User: The target is the bacterial molybdopterin synthase sulfur carrier subunit: MKNKVLFFGILEDIVGSKELIISESNSSDELLKNIKKQYPELENKTFQIAVNQQIINTNTTLNDGDEIALLPPFAGG

The starting nanobody, numbered sequentially, is: DVQLVESGGGLVQPGGSLRLSCAASESISSLLEIAWYRQGPGEQRELVAVIFGERIKQYADSVKGRFTISRDNAKNMVYLLMSNLRPEDTAVYYCNRYYGEPWGQGTQVTVSS

This is the structural model for those sequences.
């Protein structure tokens, strides 16, 4: 299973890329764990997640080819 | 570099409406995050609205329900439709990439009787 992950704002700067392909994740929580393992600085950041352009608030099952977006917080703090 | 130019500001009465335009010098389809900011007299610039991709939109609490951000990639335009305007919406409005620099000249919106 492979999913394209898009990074917006400061998250793109942290990752060094606008997009990555993440493999072997069956849920949004699992996908986040994999990304944070590769990019530990993300553990200290607040962000929202969208699956197929819809913001999610709970752990969500992912299908092959689902597009994920990591969004910085609105007011930046 | 893509340049973003703001327009559509003006003087409007409280309760009125105004649509701001953000014109890009080249295609905006590669710009996945575009935002409107505003800076009132003596204030710091604040984020008003942002659009990520085609449909993900977020707004400051102070404008939620009154302002709408949209984009038209075919016309290389981003818009901010402002309705039910209040005196506190008076500011210079800027469009930019989310977290982007440099800033343009902006467009002045004045809400007054």

All structures and binding outcomes here are computed, not measured.

The first trial is Gly53Leu in the binder's CDR2, where glycine makes no stable target contact. Is it predicted to be a better, worse or equivalent binder?

Reply: A far better one, as modelled. Leucine rests against target Leu6, Phe8 and Gln53, and binder Arg55 gains a backbone hydrogen bond to Gln53. It probably covers a hydrophobic patch that glycine leaves bare. This variant becomes the parent sequence.

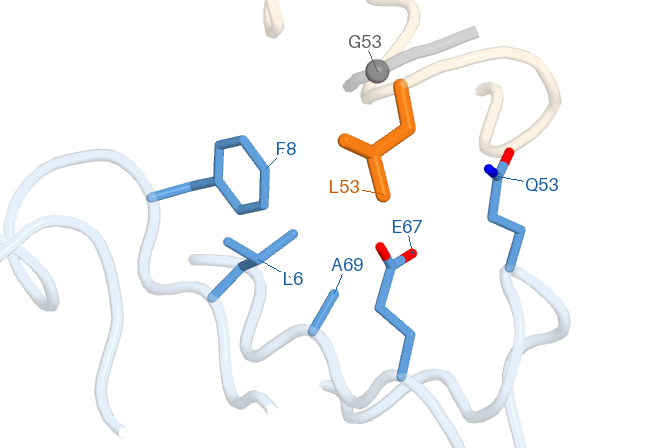
Gly53Leu beside target Leu6, Phe8 and Gln53, with old side chains gray, new ones orange and target residues blue. In every panel, a dashed line is a polar contact in that particular model; the text goes by what most predictions agree on, which may be fewer bonds.

User: Binder Glu33, in CDR1, contacts target Phe8, forms a salt bridge with Lys18 and sits near the like-charged Glu12. Does Glu33Tyr raise, lower or preserve predicted binding?

Reply: It lowers predicted binding. Tyrosine keeps only the Phe8 contact, and its ring may suit these charged surroundings poorly.

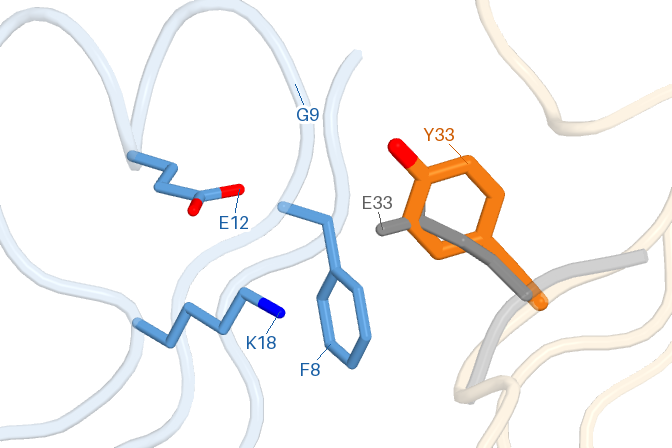
Glu33Tyr with target Phe8, Glu12 and Lys18.

User: Binder Phe52, in CDR2, lies against target Phe8, Leu71 and Pro72. Is Phe52Trp modelled as tighter or looser than the parent sequence?

Reply: Neither; predicted affinity is about the same. Tryptophan meets the same residues, so either ring seems to fit. Phenylalanine stays.

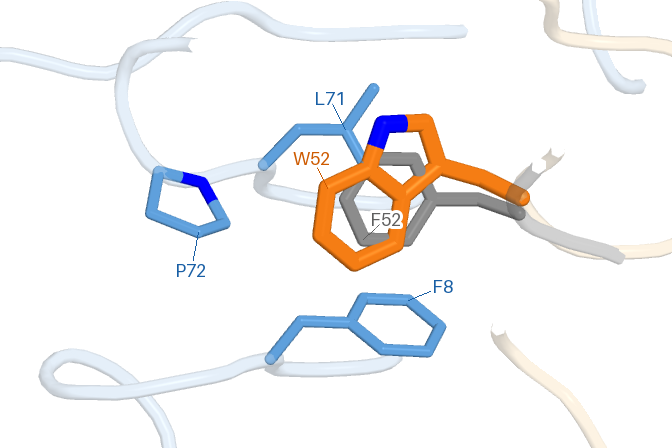
Phe52Trp with target Phe8, Leu71 and Pro72.

User: Binder Ile56, also in CDR2, touches target Gln53, Ile55 and Leu71. Is Ile56Asn an improvement or a regression?

Reply: A predicted regression. Asparagine hydrogen-bonds to the Gln53 backbone and still touches Leu71, but loses Ile55. Binder Gln58 also trades its hydrogen bond with target Gln48 for one with the Pro72 backbone. A polar group probably cannot replace the hydrophobic fit.

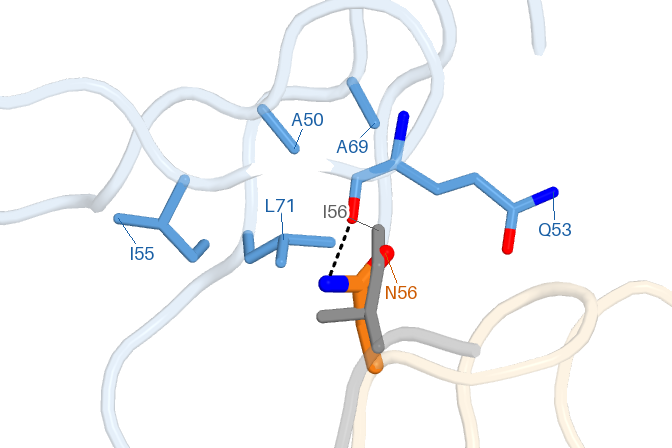
Ile56Asn with target Gln53, Ile55 and Leu71.

User: Binder Glu54, in CDR2, leans on target Gln53 and hydrogen-bonds to it through the backbone. How should Glu54His rank against the parent sequence?

Reply: Below it in predicted binding. Histidine only grazes Gln53, and the backbone hydrogen bonds from binder positions 54 and 55 both disappear, suggesting that the loop sits less snugly.

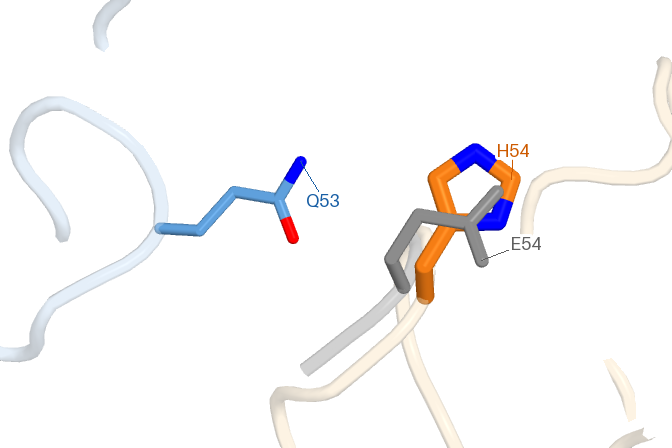
Glu54His with target Gln53.

User: Does Phe52Thr, replacing the binder ring that meets target Phe8, Leu71 and Pro72, outperform the parent sequence?

Reply: No, it is predicted to bind far worse. The model cannot place this variant reliably, so its contacts are unknown. Threonine is probably too small and polar for this hydrophobic patch.

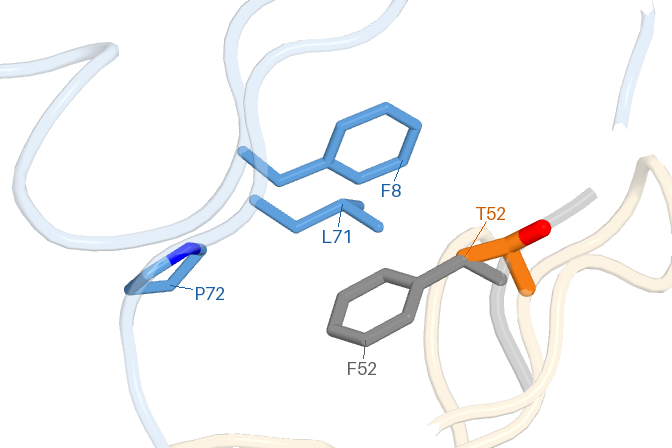
Phe52Thr with target Phe8, Leu71 and Pro72.

User: Binder Tyr99, in CDR3, just brushes target Asp13. Is Tyr99Phe better, worse or equivalent?

Reply: Equivalent, by prediction. Phenylalanine has no lasting target contact, and the hydroxyl seems to contribute little. Tyrosine stays.

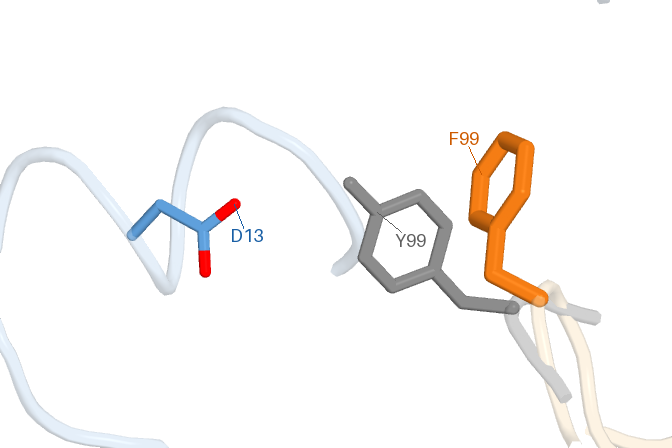
Tyr99Phe with target Asp13.

User: Binder Leu32, in CDR1, rests on target Phe8 and Lys18. What does Leu32Ile do to binding?

Reply: It preserves predicted binding. Isoleucine keeps both contacts, as might be expected from its similar size and chemistry. Leucine stays.

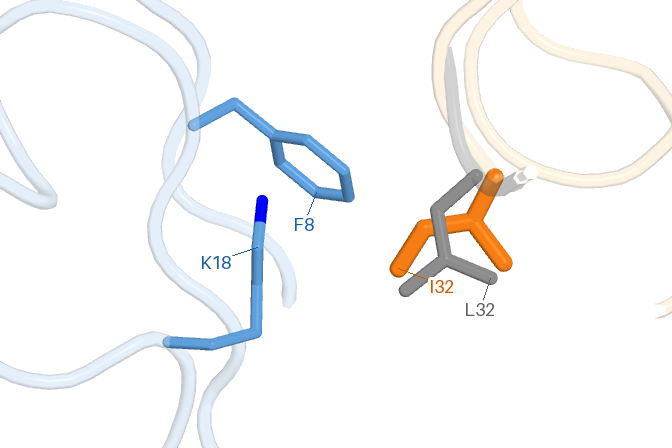
Leu32Ile with target Phe8 and Lys18.

User: Ile56Tyr replaces the binder side chain lying against target Gln53, Ile55 and Leu71. Is the variant tighter or looser?

Reply: Far looser, as predicted, and no dependable binding arrangement emerges. Tyrosine may be too bulky; taken with the asparagine result, this suggests a site suited to a compact hydrophobic residue.

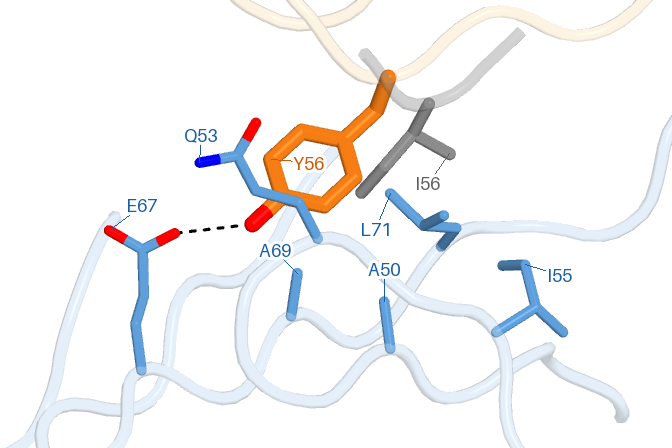
Ile56Tyr with target Gln53, Ile55 and Leu71.

User: Binder Gln58, in CDR2, hydrogen-bonds to target Gln48 and touches Phe74. Is Gln58Tyr a step forward or back?

Reply: A step back in predicted binding. Tyrosine keeps both interactions and adds packing against Gln48, so the contacts do not explain the decline.

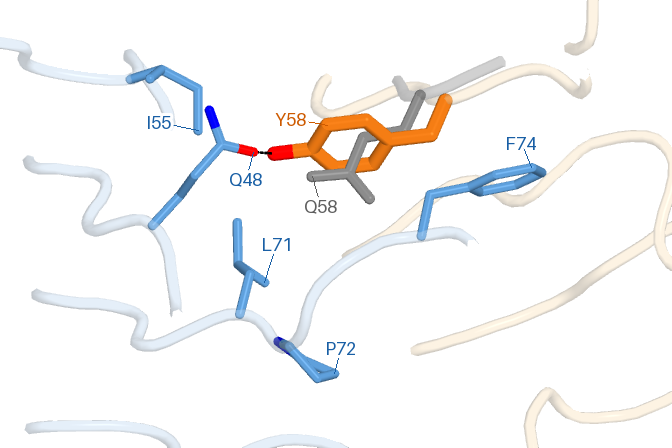
Gln58Tyr with target Gln48 and Phe74.

User: Glu33Arg reverses the charge of the binder residue that touches target Phe8, pairs with Lys18 and lies near Glu12. Where does it rank?

Reply: Level with the parent sequence in predicted binding. Arginine only skims Phe8. The salt bridge therefore looks dispensable, and its loss alone is unlikely to explain the tyrosine result. Glutamate stays.

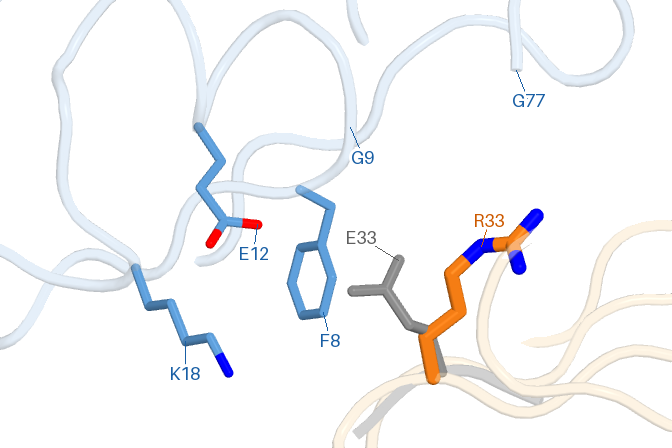
Glu33Arg with target Phe8, Glu12 and Lys18.

User: Binder Leu53 covers target Leu6, Phe8 and Gln53. Does Leu53Met outperform it?

Reply: No, they are predicted to perform alike. Methionine loses Leu6 but keeps Phe8 and Gln53, apparently enough coverage for this patch. Leucine stays.

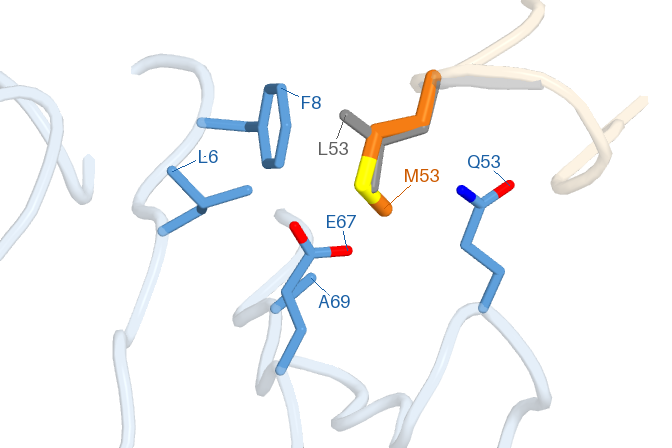
Leu53Met with target Leu6, Phe8 and Gln53.

User: This trial combines Glu54Thr and Tyr59Asn in CDR2. Binder Glu54 has packing and a backbone hydrogen bond with target Gln53, while binder Tyr59 grazes Phe74. Better, worse or equivalent?

Reply: A worse binder, as modelled. Thr54 keeps the backbone bond and replaces the packing with further hydrogen bonding to Gln53; Asn59 still grazes Phe74. These contacts offer no clear explanation, and neither mutation can be singled out.

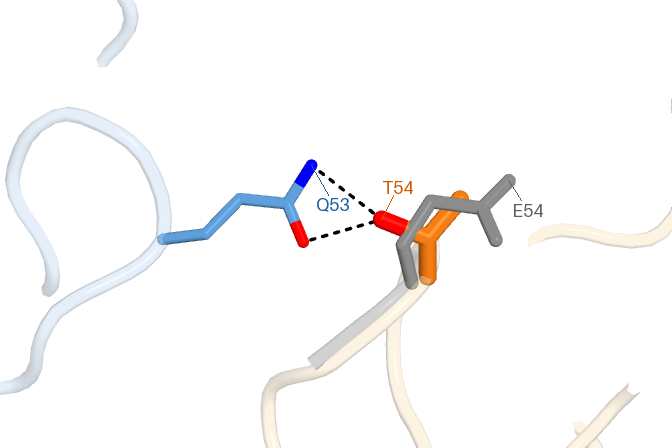
Glu54Thr with target Gln53.

User: Next come Leu32Arg and Phe52Trp together. Binder Leu32 touches target Phe8 and Lys18, and binder Phe52 meets Phe8, Leu71 and Pro72. Does the pair raise, lower or preserve binding?

Reply: It raises predicted binding greatly, giving a new parent sequence. Arg32 keeps leucine's contacts, hydrogen-bonds to the backbones of target Phe7 and Lys18, and forms a salt bridge with Glu12, despite Lys18's nearby positive charge. Trp52 keeps phenylalanine's partners. Elsewhere in the binder, Gln58 reaches target Ile55, Tyr98 hydrogen-bonds to the Pro73 backbone, and Glu33 loses its contacts.

Since Phe52Trp alone made little difference, arginine's long stem and charged tip probably drive the gain, though the mutations may cooperate.

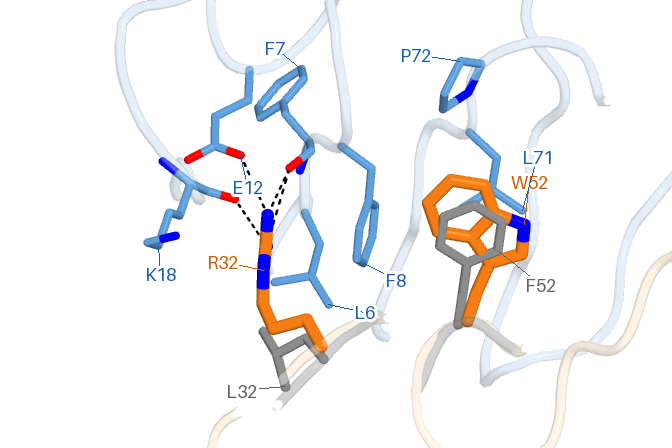
Leu32Arg and Phe52Trp with target Phe7, Phe8, Glu12, Lys18, Leu71 and Pro72.

User: Binder Trp52 contacts target Phe8, Leu71 and Pro72; binder Gln58 hydrogen-bonds to Gln48 and touches Ile55 and Phe74. Is Trp52Thr with Gln58Arg tighter or looser?

Reply: Much looser, by prediction. Thr52 retains only Phe8, and binder Leu53 loses target Leu6 and Phe8. Arg58 keeps glutamine's contacts, adding Leu71 and a hydrogen bond to the Pro72 backbone. Losing the ring is the likely cause, given the earlier Phe52Thr trial, but arginine's own effect is unresolved.

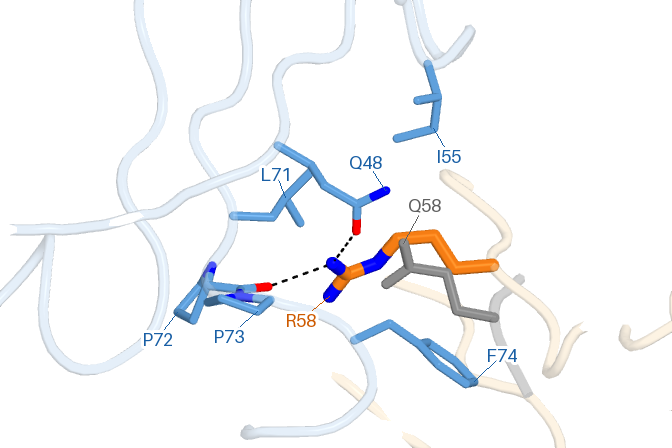
Gln58Arg with target Gln48, Ile55, Leu71, Pro72 and Phe74.

User: Binder Arg32 engages target Phe7, Phe8, Glu12 and Lys18, and binder Leu53 covers Leu6, Phe8 and Gln53. Is Arg32Ser with Leu53Phe an improvement or a regression?

Reply: A large predicted regression. Ser32 touches Phe8 and hydrogen-bonds to Lys18, but lacks arginine's salt bridge and backbone bonds. Phe53 keeps leucine's partners, yet binder Glu54 and Arg55 lose hydrogen bonds to target Gln53 and Asn52 respectively, and binder Ile56 loses Leu71. Serine's short reach, a loop displaced by the ring, or both could be responsible.

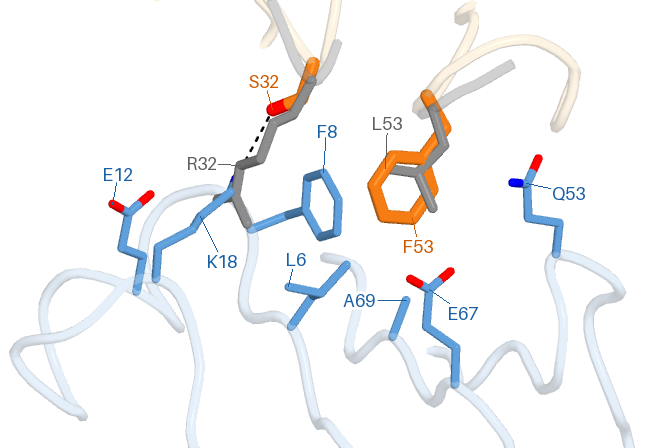
Arg32Ser and Leu53Phe with target Leu6, Phe8, Glu12, Lys18 and Gln53.

User: In the current parent sequence, Tyr99 touches target Gly9 and hydrogen-bonds to the Ile10 backbone. How should Tyr99Arg rank?

Reply: Above it in predicted binding, so the mutation is carried forward. Arginine makes only glancing contact with Gly9, Ile10 and Asp13, while binder Tyr98 gains contact with Gly9. A positive charge near the target's acidic Glu12 and Asp13 may help, but no salt bridge appears, so the reason is uncertain.

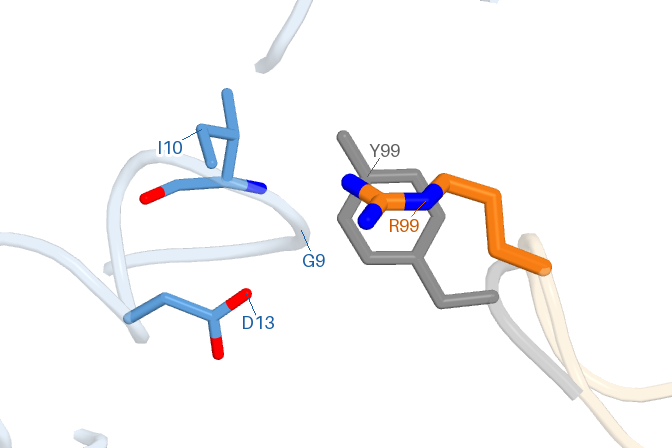
Tyr99Arg with target Gly9, Ile10 and Asp13.

User: Trp52Phe restores the binder's original ring where tryptophan meets target Phe8, Leu71 and Pro72. Does it outperform the parent sequence?

Reply: No, it is predicted to underperform. Phenylalanine touches the same residues, but binder Tyr98 loses target Gly9. The rings were interchangeable earlier, so tryptophan's advantage seems to depend on the surrounding sequence, which now includes Arg32 and Arg99.

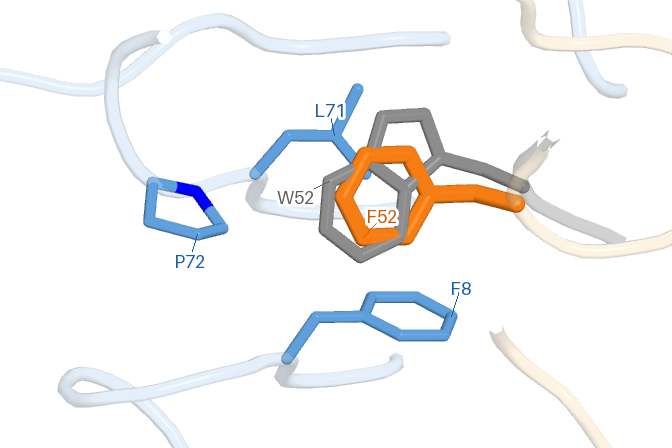
Trp52Phe with target Phe8, Leu71 and Pro72.

User: Which design is best overall, and what does this target want from a binder?

Reply: The best carries Leu32Arg, Phe52Trp, Gly53Leu and Tyr99Arg. It is predicted to bind far better than the starting nanobody, with a confidently modelled interface.

Its sequence is: DVQLVESGGGLVQPGGSLRLSCAASESISSLREIAWYRQGPGEQRELVAVIWLERIKQYADSVKGRFTISRDNAKNMVYLLMSNLRPEDTAVYYCNRYRGEPWGQGTQVTVSS

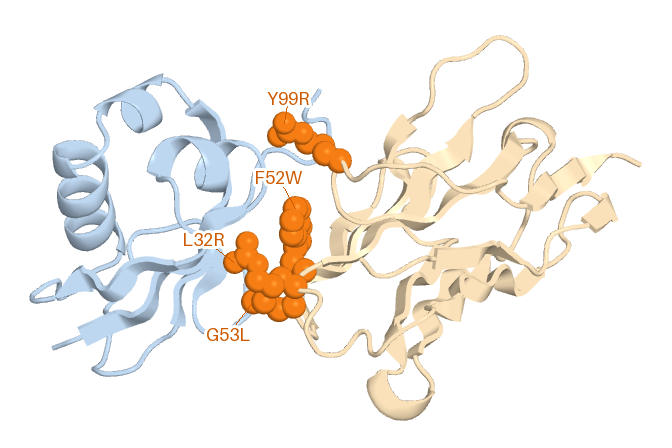
The final complex, with the target pale blue, the binder pale orange and side chains that differ from the start as orange spheres.

The predictions favor a hydrophobic CDR2 core: an aromatic at binder position 52, ultimately tryptophan, against target Phe8, Leu71 and Pro72; leucine or methionine at 53 beside Phe8 and Gln53; and isoleucine at 56 against Ile55 and Leu71.

Around that core, they favor binder Arg32 reaching target Glu12 and the Phe7 and Lys18 backbones, Glu54 and Arg55 holding Gln53 through their backbones, Gln58 bonding to Gln48, and Arg99 near Asp13. Binder Leu47, Val50 and Ala60 contact target Phe74, and Tyr98 contacts Gly9, Pro72 and Pro73, though no trial varies these binder residues.

The predictions argue against threonine at binder position 52, glycine at 53, histidine at 54, asparagine or tyrosine at 56, and tyrosine at 33 or 58. They also disfavor Thr54 with Asn59 and Ser32 with Phe53, which are judged only as pairs.